# Substitutions in a minibinder designed against FliT

The target was the bacterial flagellar protein FliT.

Target sequence: MSISARYRELVAETENLQRRLSREQDEGLVRFANRLSRAVVTLAELREGVGEIPQMHLERELTPVLLRAHNQIDRVRVELEEQAADWAGRLWNLQQTIYRLLNDL

Starting binder: NEELRRALEEATRLLQELAEENGANLRVEGELYELEDDDEDDEDEDDGVYLFLFRFYAEDGRKFVFIVDASEMSEDVVEEIFERALRRERQ

This is the structural model for those sequences.
């Protein structure tokens, strides 16, 4: 699977998790969905254009975006560890996807 | 920020020394990234964030990347990063 396809899957997965978190019945969890949406916005900025980035430029163009999204997700994950370990685990898995992408750039 | 660059260079040097000490054939590079969250919200994430990105290159061509908040950097974190990289290399 190409880097661009993997990136778009990352965007879709992040959107899916944000949407699921926003539907939680616990009001304490819903506030984290608003914070996670920052990562969705960050990653979605490149969704339309990632397929047109030449291979030799992918690392340069994707790395800062992936780092920003990773940081945004990590701040939510750390706080969720005390309140909703299952959600923290899902965010941790999302961060592993980001690491795997960074490794393959 | 010159101080952060020096901290990055020192951490990179220490990681490279750890690789040599453990007989790991890993080459280490470090890079500094400044992240700006431009929203004027009063959330703390908007005040500029500095990240160290460490890349470990194994002899077989694999790459392992680690991300560290520069404000949380310490020798203990350096050792933790190296242990994780070594574990990945040996898998």

All structures and binding effects described here were predicted by evaluating modelled interfaces, and none was measured.

## Y33I + I67V

The predicted effect of Y33I + I67V was strongly negative. In the starting binder, Tyr33 on the first strand lay against FliT's Thr63, Pro64 and Leu67, while Ile67 on the third met the target's Leu67, His70 and Tyr99. The candidate could not be placed reliably on FliT. Shrinking both side chains may have left too little nonpolar surface around the target's leucine.

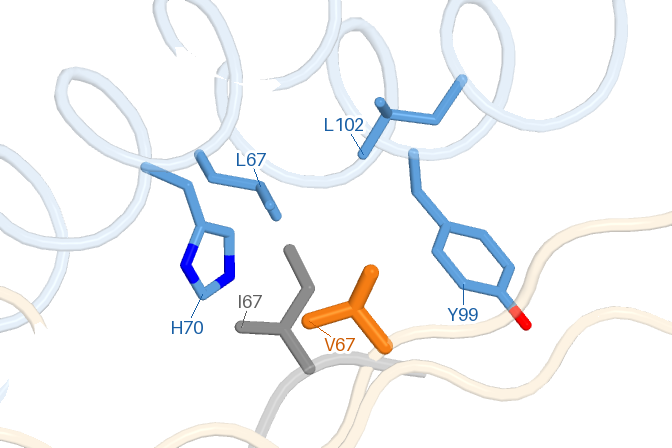
I67V beside FliT's Leu67, His70, Tyr99 and Leu102, with the old side chain gray, the new one orange and target residues blue. Each close-up shows one of several predicted models, with close polar atoms joined by dashes; only those that persist from model to model count as bonds in the text.

## L15A + E36P

L15A + E36P was predicted to be beneficial and became the current lead. Binder position 15, in the first helix, made no lasting target contact as either residue. In the loop, Glu36's backbone hydrogen bond to FliT's Arg68 gave way to proline packing against that arginine. Proline may also have stiffened the loop, though neither substitution was tested alone.

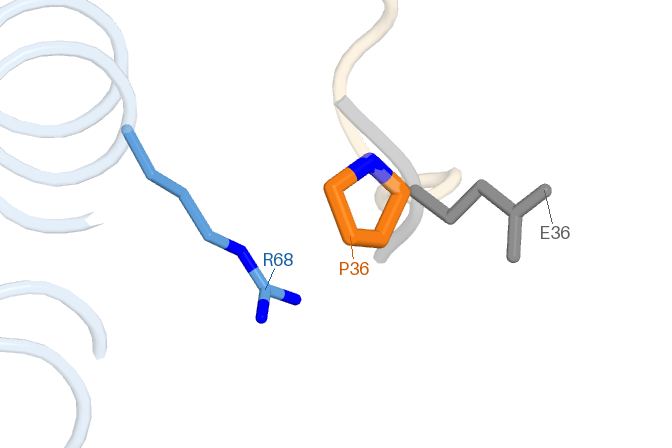
E36P with FliT's Arg68.

## V49Q + R55Y

For V49Q + R55Y, the predicted effect was sharply negative. On the binder's second strand, Val49 had only grazed FliT's Asn71 and Arg75, whereas Arg55 had formed a salt bridge with its Glu59. No dependable binding mode emerged, plausibly because tyrosine could not supply that charge.

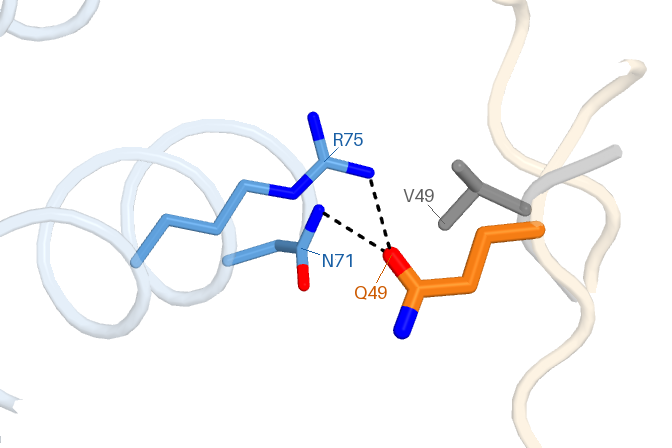
V49Q near FliT's Asn71 and Arg75.

## Y33R + D38N

Y33R + D38N was predicted to be highly deleterious. The binder's loop residue Asp38 had been marginal, brushing FliT's Arg38 and Gln72. The likelier cause was replacing the Tyr33 ring with a flexible, charged chain over a largely nonpolar patch, but the modelled complex was too uncertain to show this.

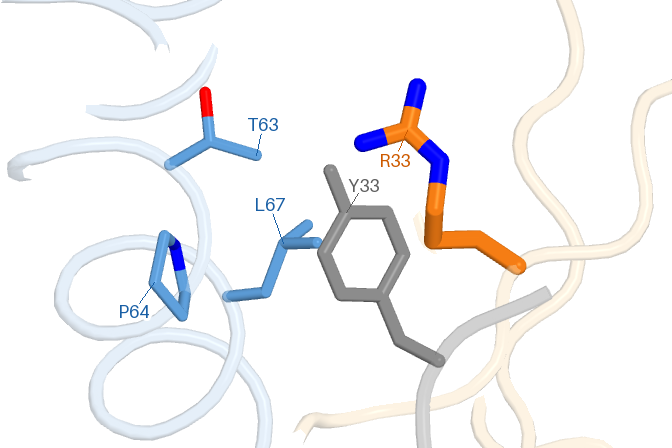
Y33R with FliT's Thr63, Pro64 and Leu67.

## E40P + D41S

E40P + D41S was predicted to be neutral and was not kept. Neither acidic loop residue had a persistent target contact in the current lead, although Asp41 had paired with FliT's Arg38 in the starting design. Pro40 settled against that arginine without evident benefit, and Ser41 stayed unengaged.

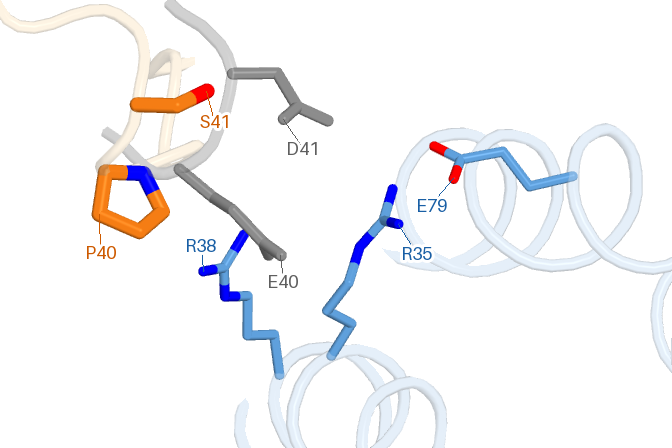
E40P + D41S near FliT's Arg35, Arg38 and Glu79.

## E40D + K63T

A strongly negative effect was predicted for E40D + K63T. The binder's Glu40 had been free, but Lys63, on the third strand, had paired with FliT's Glu59, rested against Asn103 and hydrogen-bonded to the backbone of the terminal Leu105. Threonine lacks the necessary reach and charge, which probably explained why the candidate found no convincing placement.

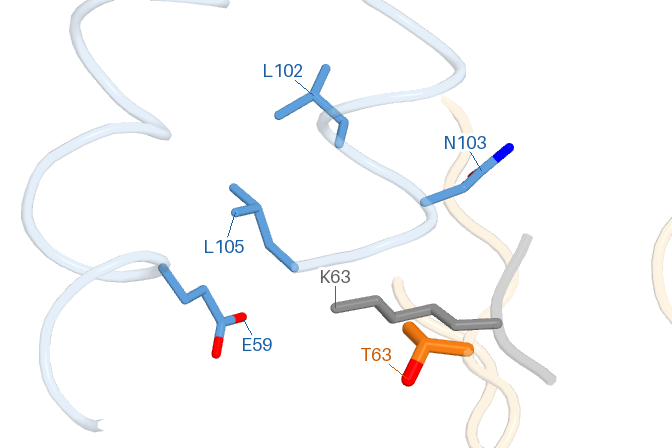
K63T with FliT's Glu59, Leu102, Asn103 and Leu105.

## F66I + I67H

F66I + I67H was predicted to be deleterious. Binder position 66 only skimmed FliT's Tyr99 before and after. The new His67 retained packing with the target's Leu67, His70 and Tyr99 and hydrogen-bonded to Asn71 and Tyr99, but lost isoleucine's contact with Leu102.

Elsewhere, the binder's Leu35 reached FliT's Pro64, and its Asp38 backbone bonded to the target's Arg38. These gains did not compensate, perhaps because a polar ring suited the hydrophobic site poorly or because losing Phe66 disturbed the fold.

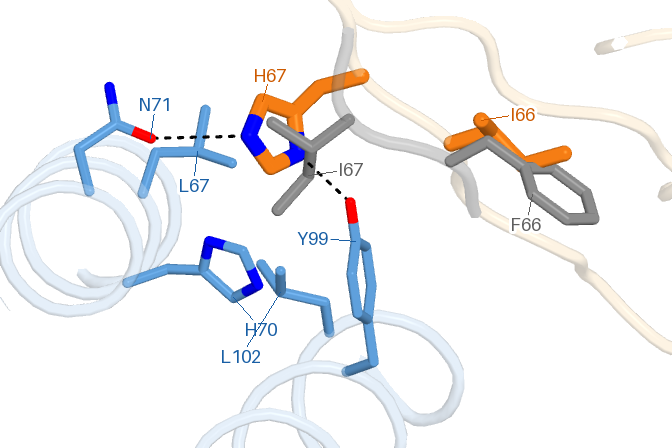
F66I + I67H with FliT's Leu67, His70, Asn71, Tyr99 and Leu102.

## L51S + R55Y

The predicted effect of L51S + R55Y was markedly negative. The binder's Leu51, on the second strand, had lightly touched FliT's Leu67 and Asn71; serine packed against the former and hydrogen-bonded to the latter. Tyr55, however, made only glancing contact with the target's Glu59 and Thr63. The missing salt bridge offered an explanation common to both R55Y candidates.

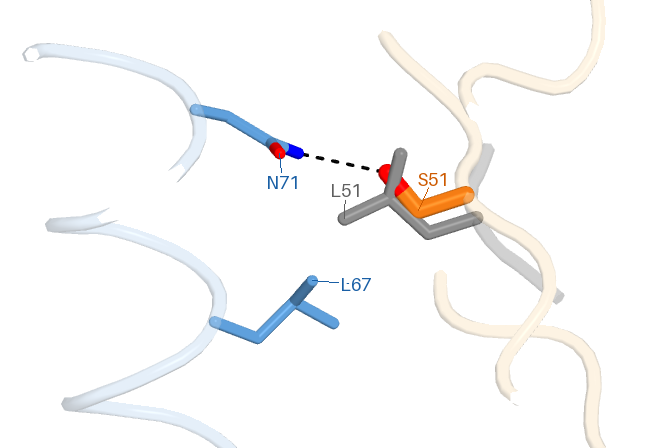
L51S with FliT's Leu67 and Asn71.

## Y33R + E40P

Y33R + E40P was predicted to be severely deleterious, and no reliable complex was obtained. Because Pro40 had been tolerated alongside D41S, suspicion fell on Y33R, which removed the binder's aromatic cover from FliT's Thr63, Pro64 and Leu67.

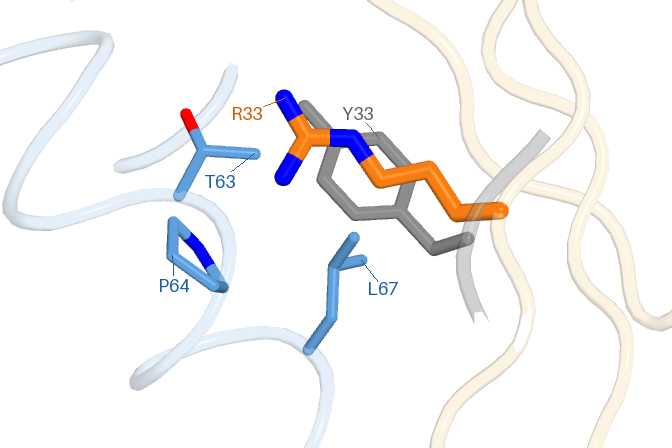
Y33R facing FliT's Thr63, Pro64 and Leu67.

## Y33V + K63F

With Y33V + K63F came a large negative predicted effect and no well-defined binding mode. Valine offered much less packing surface than the binder's Tyr33, and phenylalanine could not reproduce Lys63's bonds to FliT's Glu59 and Leu105. Either loss might have sufficed.

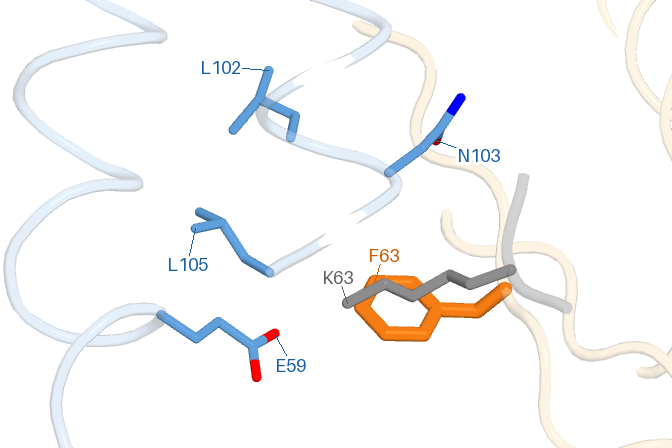
K63F among FliT's Glu59, Leu102, Asn103 and Leu105.

## R55K + K63H

R55K + K63H was predicted to be strongly deleterious. The binder's Lys55 preserved the salt bridge to FliT's Glu59. His63 packed against the target's Asn103 and hydrogen-bonded to its backbone, but no longer engaged Glu59 or Leu105. This suggested that the shorter, mostly uncharged histidine was a poor substitute, though a cost from R55K could not be excluded.

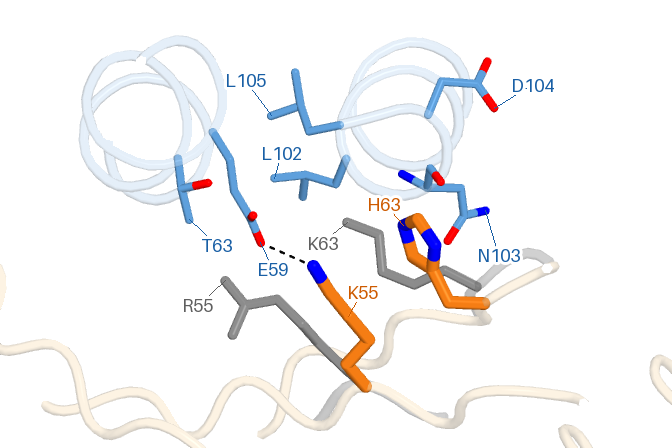
R55K + K63H with FliT's Glu59, Thr63 and Leu102 through Leu105.

## E40P + D46G

The predicted effect of E40P + D46G was neutral, so the current lead stood. Both binder loop positions had lacked stable target contacts. Gly46 still did, while Pro40 again leaned on FliT's Arg38. The binder's Asp37 and Asp39 gained salt bridges to the target's Arg75 and Arg35, respectively, but exposed pairs on a flexible loop may have been worth little.

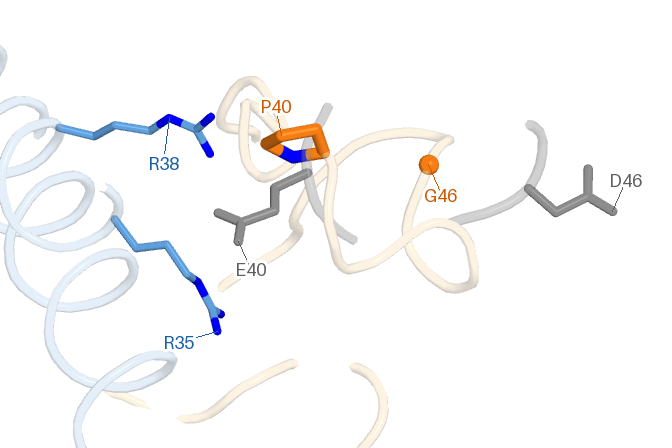
E40P + D46G near FliT's Arg35 and Arg38.

## R55A + K63D

For R55A + K63D, the predicted effect was heavily negative. The binder lost both basic partners of FliT's Glu59 and gained a carboxylate that would be expected to repel it. Consistent with this, the candidate had no credible docked arrangement.

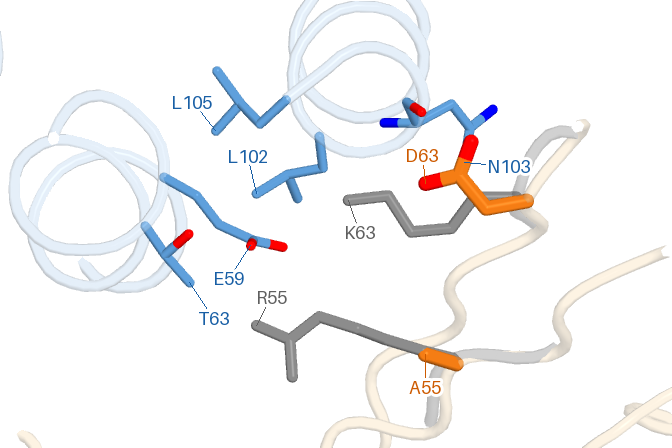
R55A + K63D laid onto the earlier design's pose, with FliT's Glu59, Thr63, Leu102, Asn103 and Leu105.

## V49T + V65W

V49T + V65W was predicted to be very deleterious, leaving the binder's position unresolved. Its Val49 had been peripheral, but Val65 on the third strand had nestled against FliT's Leu102 and made a backbone hydrogen bond to Asn103. Tryptophan may have been too bulky for that close approach, although both candidates altering Val49 had fared badly.

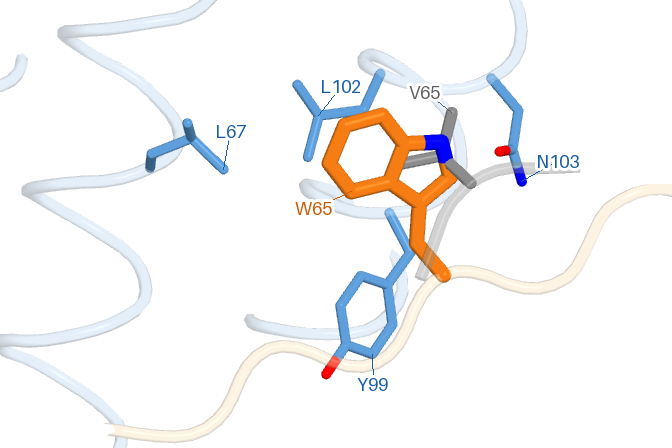
V65W with FliT's Leu67, Tyr99, Leu102 and Asn103.

## F66Y + R88K

F66Y + R88K was predicted to be neutral and was not carried forward. The binder's Tyr66 grazed FliT's Tyr99 just as phenylalanine had. In the second helix, Lys88 gave up arginine's faint contact with the target's Asn103. Conservative changes at the interface's edge apparently mattered little.

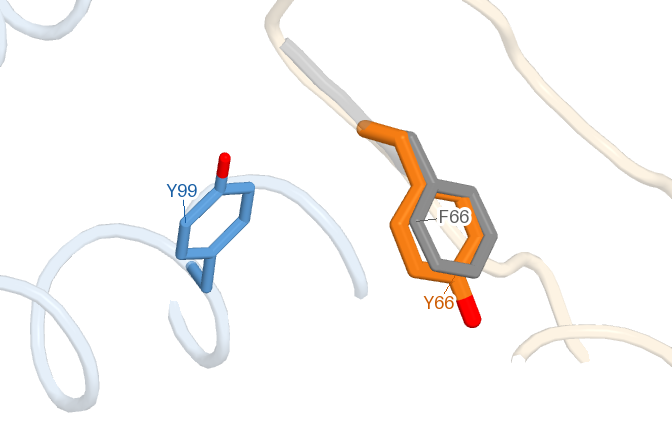
F66Y beside FliT's Tyr99.

## Y33D + E40K

The predicted effect was strongly negative for Y33D + E40K, which yielded no trustworthy complex. Aspartate in place of the binder's Tyr33 presented a short, charged group to the patch around FliT's Pro64 and Leu67, where burial would be costly. Reversing the charge of the unengaged Glu40, near target arginines, may have added to the penalty.

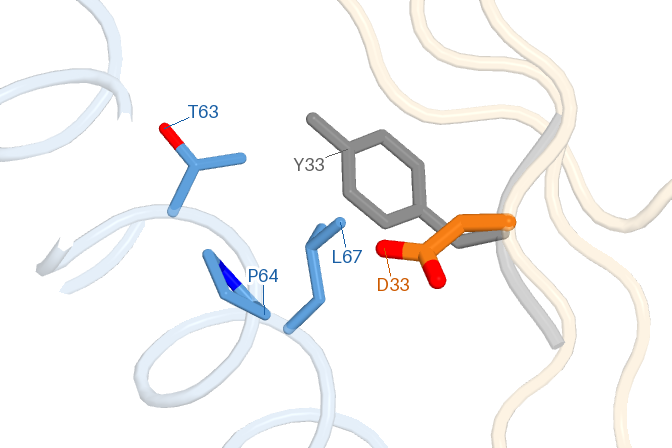
Y33D with FliT's Thr63, Pro64 and Leu67.

## L35F + D37N

L35F + D37N had a positive predicted effect and became the current lead. On the binder's first strand, Leu35 had packed only against FliT's Arg68; phenylalanine also covered Pro64 and Leu67. In the loop, Asn37 hydrogen-bonded to the target's Arg75, where aspartate had held no regular contact.

The binder's Pro36 lost its packing with Arg68, but its Asp38 backbone bonded to FliT's Arg38, its Leu51 met the target's Asn71, and its Val65 reached the target's Tyr99. Broader nonpolar coverage was a reasonable explanation, although the two substitutions were not separated.

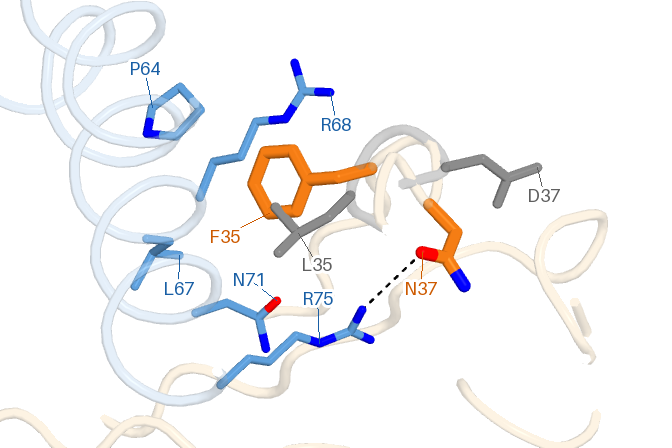
L35F + D37N with FliT's Pro64, Leu67, Arg68, Asn71 and Arg75.

## What the predictions favored against FliT

The best design carried L15A + L35F + E36P + D37N and was predicted to be far better than the start, with a confidently modelled interface.

Final binder: NEELRRALEEATRLAQELAEENGANLRVEGELYEFPNDDEDDEDEDDGVYLFLFRFYAEDGRKFVFIVDASEMSEDVVEEIFERALRRERQ

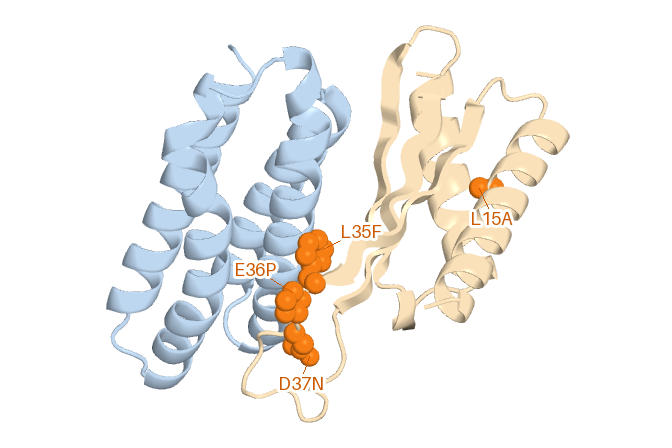
The final complex, with FliT pale blue, the binder pale orange and side chains differing from the start as orange spheres.

Because substitutions came in pairs, preferences at single positions remained inferences. The predictions favored a hydrophobic strand face centred on FliT's Leu67: aromatic rings at binder positions 33 and 35, leucines at 51 and 53, and compact, branched Val65 and Ile67 against the target's Tyr99 and Leu102, secured by backbone hydrogen bonds to Asn103 and Tyr99.

Beside this face, they favored long, positive side chains at binder positions 55 and 63 to meet FliT's Glu59, with Lys63 also reaching the target's terminal backbone. The binder's Asn37, Asp38 and Asp39 supplied polar and acidic partners for FliT's Arg38, Arg68, Gln72 and Arg75, while loop positions 40, 41 and 46 appeared more forgiving.

The changes to avoid, by these predictions, were replacing the binder's Tyr33 with smaller or charged residues, removing the charge at 55 or 63, crowding 65, and making 67 smaller or polar. Extra hydrogen bonds did not rescue candidates that gave up central packing or a salt bridge to FliT's Glu59.